Shaping a nanobody against a putative protease/amidase

The surface this nanobody covers is a patchwork of loops and short helical stretches, with a cluster of aromatic side chains, a run of small residues and an accessible aspartate. It belongs to a putative intracellular protease/amidase from Pseudonocardiaceae. All structures and binding effects here are computed predictions, and none is measured.

Target: MTNVLLVLTSAASLGGRPTGVWLEEFTVPLHAFHAAGFTVDVASVLGGTPPIDPASGSGGPTDTLALAEVDPKAYDAVFLVGGHGAMADFPDNPDLTQVLRNTPVVAAVCHGSAGLLNVPELVSGKVVTVFSDSEETAAGADAIIPFSLARKMVELGANVEAGDPFTSSVRQDGKLFTGQNPQSSGALADLVVRELR

Starting nanobody: DVQLVESGGGVVQPGGSLRLSCVASGYSVKNAWIGWYRQAPGKEREKVAHIDPKGNTKYADSAKGRFTISRDESKNTVYLQMNSLRPEDTAAYYCRAANARDMRGYWGQGTLVTVSS

Numbering is sequential along each chain, not by an antibody scheme. Mutations are always in the nanobody, and each mutant is compared with the working design, the best so far.

1. Q: A32 in CDR1 has no lasting contact, while P53 in CDR2 rests against target T137. What does A32G + P53A do? A: It brings a large predicted gain and becomes the working design. A53 still meets T137, and G32 adds no firm contact. The contacts do not explain the gain, and neither mutation can be credited alone.

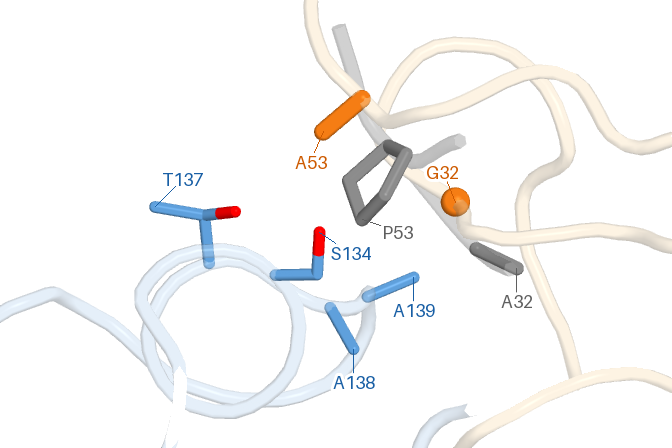
P53A + A32G near target T137, A138 and A139, with old side chains gray, new ones orange and target residues blue. These views use one predicted model apiece and draw its polar contacts as dashes; the text goes by what most predictions agree on, which may be fewer bonds.

2. Q: R96 in CDR3 hydrogen-bonds to target T167 and the backbone of P165 and F166. How does R96->H fare? A: The predicted effect is strongly negative, and we discard it. No reliable binding pose emerges. Histidine probably lacks the reach and multiple hydrogen-bond donors of arginine.

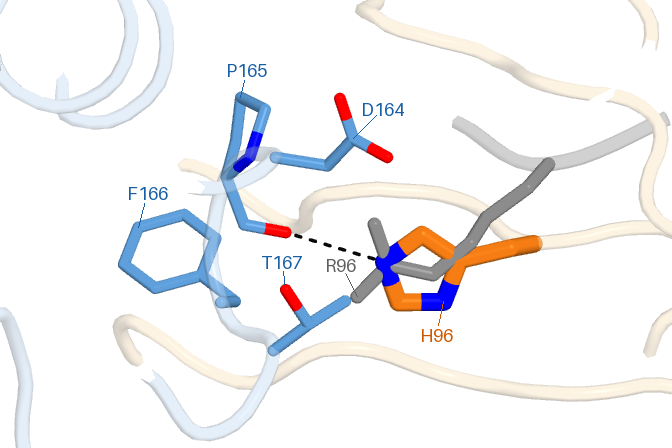
R96->H beside target D164, P165, F166 and T167.

3. Q: What about R96->T, at the same link to target P165, F166 and T167? A: It is predicted to impair binding, so R96 stays. T96 makes no lasting contact. Although threonine can donate a hydrogen bond, it seems too short to reach this loop.

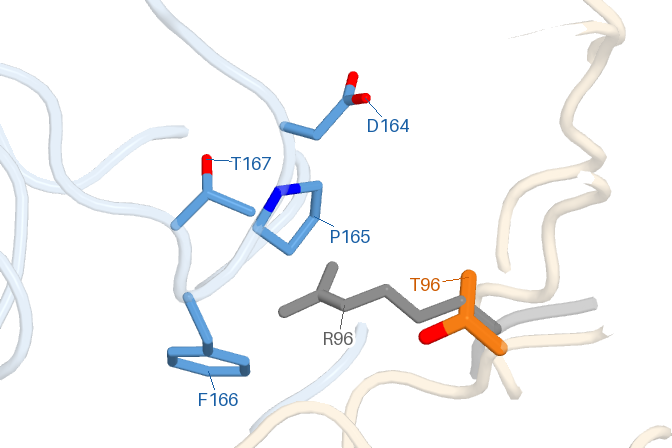
R96->T beside target D164, P165, F166 and T167.

4. Q: A100 in CDR3 lies against target A138. What follows from A100->S? A: A predicted gain follows, and we carry it forward. S100 keeps the packing and hydrogen-bonds to the backbone of target E135 and A138, including a main-chain bond with A138. Binder R101 also loses its like-charge approach to target R17. A small hydroxyl likely suits this exposed backbone.

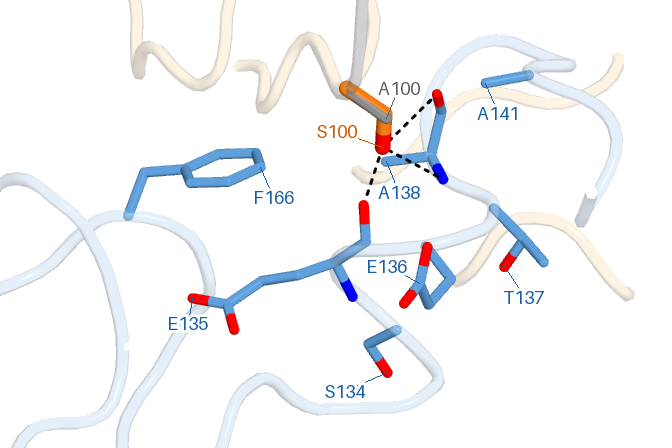
A100->S with target E135, A138 and their neighbors.

5. Q: S28 in CDR1 makes no lasting contact, S100 bonds to target E135 and A138, and M103 in CDR3 nestles among target W22, F131, F166 and P182. What of S28T + S100A + M103K? A: The result is a large predicted loss, and the working design stands. A100 gives up the hydrogen bonds, and binder N31 loses its backbone bond to target A139. T28 stays uninvolved. K103 retains methionine's contacts, but placing a charge among nonpolar rings may add to the cost.

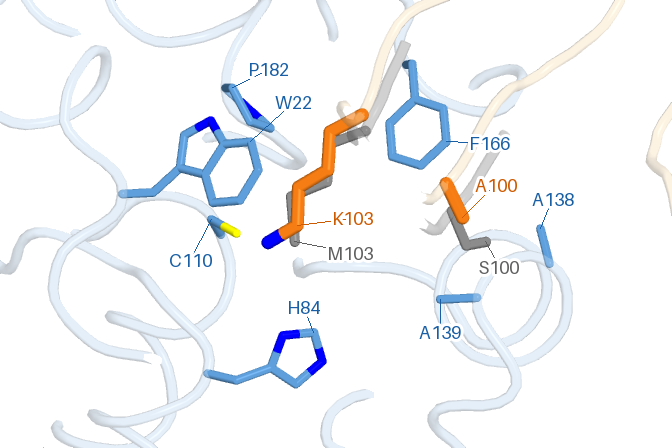
M103K + S100A with target residues including W22, A138, F166 and P182.

6. Q: G32 grazes target A139, and G105 in CDR3 grazes target F166. What happens with G32R + G105S? A: This mutant is predicted to impair binding greatly and is dropped. The new side chains only brush the target, while hydrogen bonds from N31 to target A139 and from S100 to target A138 disappear. Added bulk may displace the loops.

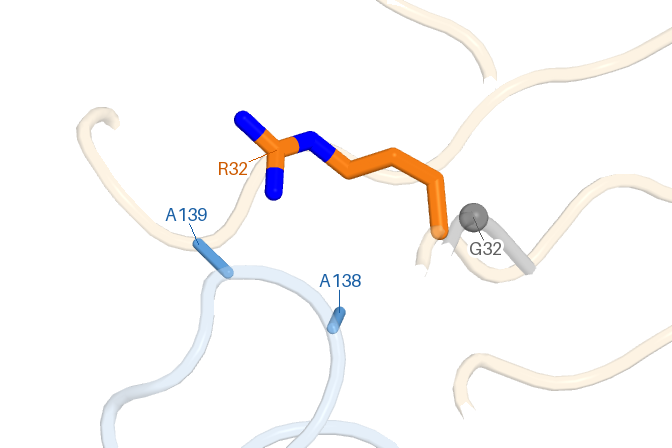
G32->R near target A138 and A139.

7. Q: N31 in CDR1 makes backbone bonds with target A139 and G140, N99 in CDR3 skims A139 and F166, and M103 sits in the aromatic cluster. How does N31T + N99I + M103V do? A: We see a large predicted loss and keep none of it. No dependable pose is found. Short, branched valine may fill the cluster poorly, but the mutations cannot be separated.

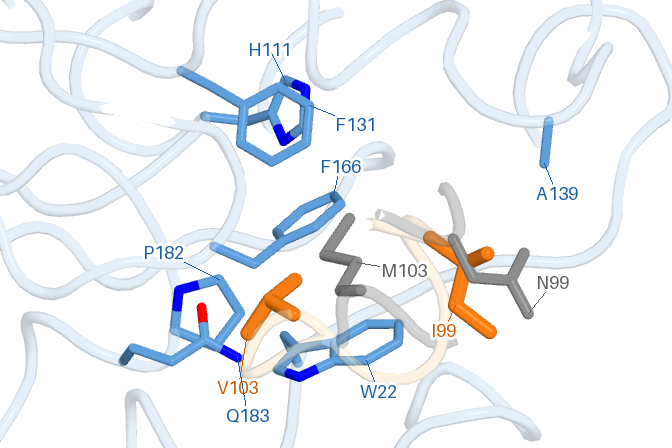
M103V + N99I laid onto the working design's pose, near target W22, F131, A139 and F166.

8. Q: K54 and N56 in CDR2 have no lasting contacts, and N99 skims target A139 and F166. What does K54D + N56S + N99D bring? A: The predicted effect is positive, making this the working design. The new residues touch little, but binder D52 now hydrogen-bonds to target S134 and M103 reaches target C110, while S100 loses its bond to target E135. The benefit may be indirect, through the seating of the loops.

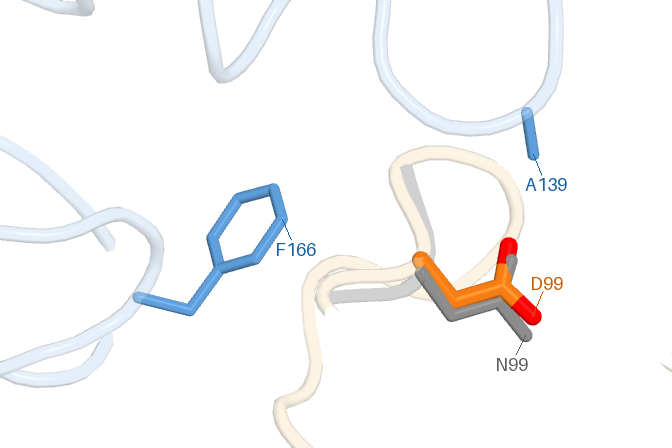
N99->D beside target A139 and F166.

9. Q: D99 lightly touches target A138, A139 and F166. What is the effect of D99->W? A: It is predicted to impair binding severely, so D99 remains. Tryptophan only brushes the target, while N31 loses its bond to target A139 and M103 its contact with target C110. The large ring probably disturbs its neighbors without finding a pocket.

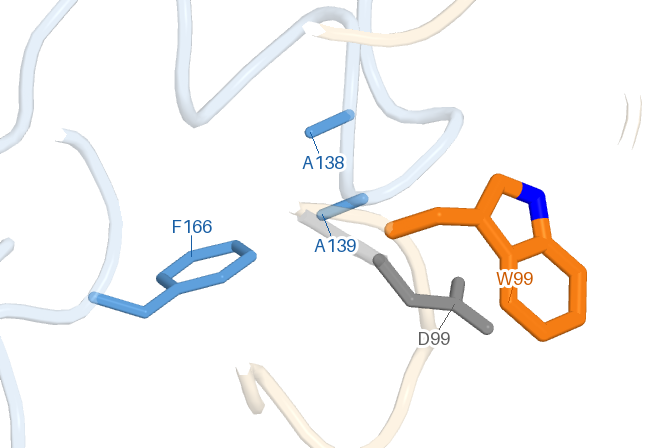
D99->W beside target A138, A139 and F166.

10. Q: R96 bonds to target P165, F166 and T167, while D102 and G105, also in CDR3, graze target W22 and F166 respectively. What about R96P + D102Q + G105N? A: The predicted loss is large, and we set it aside. N105 bonds to the backbone of target P165 and leans on F166, but P96 has no lasting contact and Q102 touches only lightly. S100 loses its main-chain bond, and R101 approaches target R17 again. The new contacts apparently cannot replace those lost.

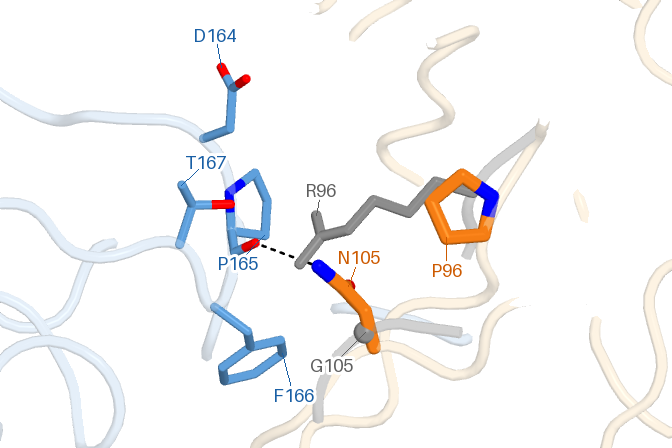
R96P + G105N beside target D164, P165, F166 and T167.

11. Q: W33 in CDR1 lies against target D164 and P165, D99 skims A138, A139 and F166, and D102 skims W22. How does W33L + D99W + D102L fare? A: Its predicted effect is strongly negative, and it is discarded. No credible pose is obtained. D99->W alone already gives a large predicted loss, so we learn little about either leucine.

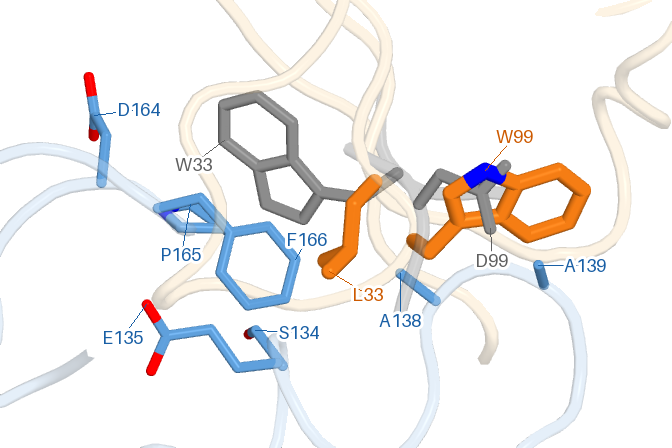
D99W + W33L laid onto the working design's pose, near target A138, A139, D164 and P165.

12. Q: G32 grazes target A139, S100 bonds to A138, and R101 in CDR3 rests on A139. What comes of G32T + S100F + R101L? A: A large predicted loss leaves the working design in place. F100 contacts target H84, F131, E136, A138 and I144, but serine's hydrogen bonds are gone, as is the bond from N31 to target A139. T32 and L101 make only glancing contact. Broader packing seems not to repay the lost bonds.

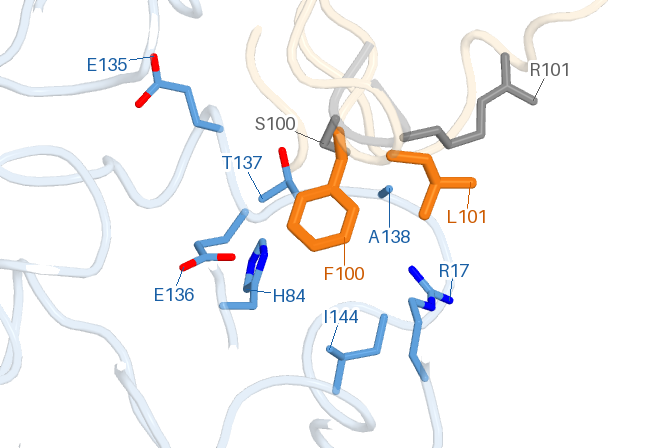
S100F + R101L with target residues including R17, H84, A138 and I144.

13. Q: S100 bonds to target A138, and R104 in CDR3 forms a salt bridge with target E24. What does S100D + R104K do? A: It is predicted to impair binding sharply and is not kept. Both new residues merely brush the target, and the salt bridge and the bonds to target A138 and A139 vanish. Aspartate cannot donate serine's side-chain hydrogen bond and may be repelled by target E135 and E136. Lysine keeps the charge but perhaps lacks arginine's reach.

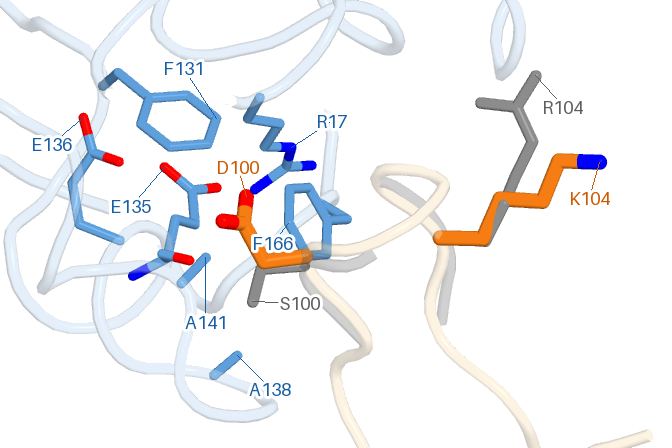
S100D + R104K with target residues including E135, E136, A138 and F166.

14. Q: D99 skims target A138, A139 and F166, S100 bonds to A138, and R101 rests on A139. What about D99N + S100D + R101M? A: The predicted effect is strongly negative, so we pass it over. D100 keeps the main-chain bond to target A138 but lacks serine's other bond, while N99 and M101 touch only faintly. N31 loses its bond to target A139, and M103 leaves target C110. The missing hydroxyl is a plausible contributor.

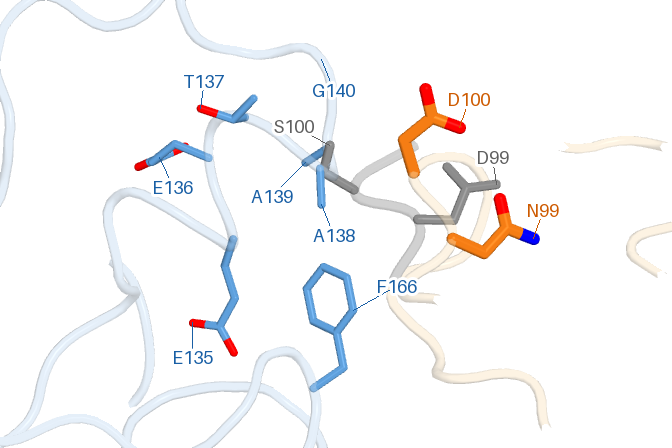
S100D + D99N with target residues including E135, A138, A139 and F166.

15. Q: S56 has no lasting contact, D99 skims target A138, A139 and F166, and S100 bonds to A138. What follows from S56N + D99N + S100A? A: These reversions give a predicted loss and are not adopted. N56 stays uninvolved, and N99 and A100 touch only lightly. Hydrogen bonds to target S134, A138 and A139 disappear, suggesting that the loops sit less snugly.

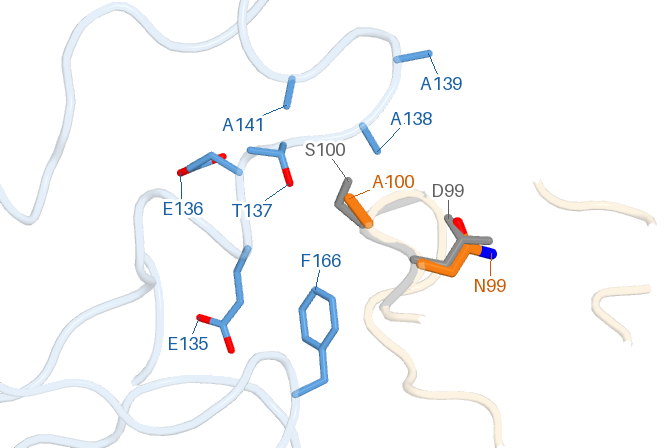
S100A + D99N with target residues including E135, T137, A138 and F166.

The best design overall is mutant 8, carrying A32G + P53A + K54D + N56S + N99D + A100S. It shows a large predicted gain over the start, with a confidently modelled interface.

Final nanobody: DVQLVESGGGVVQPGGSLRLSCVASGYSVKNGWIGWYRQAPGKEREKVAHIDADGSTKYADSAKGRFTISRDESKNTVYLQMNSLRPEDTAAYYCRAADSRDMRGYWGQGTLVTVSS

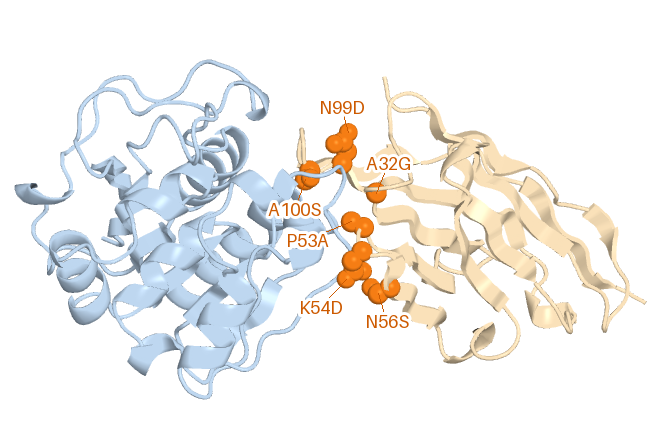
The final complex, with the target pale blue, the nanobody pale orange and side chains that differ from the start as orange spheres.

What does this target want? The predictions favor a long hydrogen-bond donor, binder R96, at target P165, F166 and T167, and a small hydroxyl, binder S100, at target A138. These have the clearest support, from single mutations. They also favor flexible, nonpolar M103 among target W22, C110, F131, F166 and P182, and R104 paired with target E24, though both are changed only alongside other positions.

Around this core, binder W33, Y37 and K47 meet target D164 through packing, a hydrogen bond and a salt bridge respectively. Binder N31 and R101 hold target A139, while D52 and A53 meet target S134 and T137. The predictions favor keeping position 32 small and avoiding shorter replacements for R96 or a bulky ring at 99. More tentatively, they disfavor acidic or large residues at 100 and charged or short, branched ones at 103.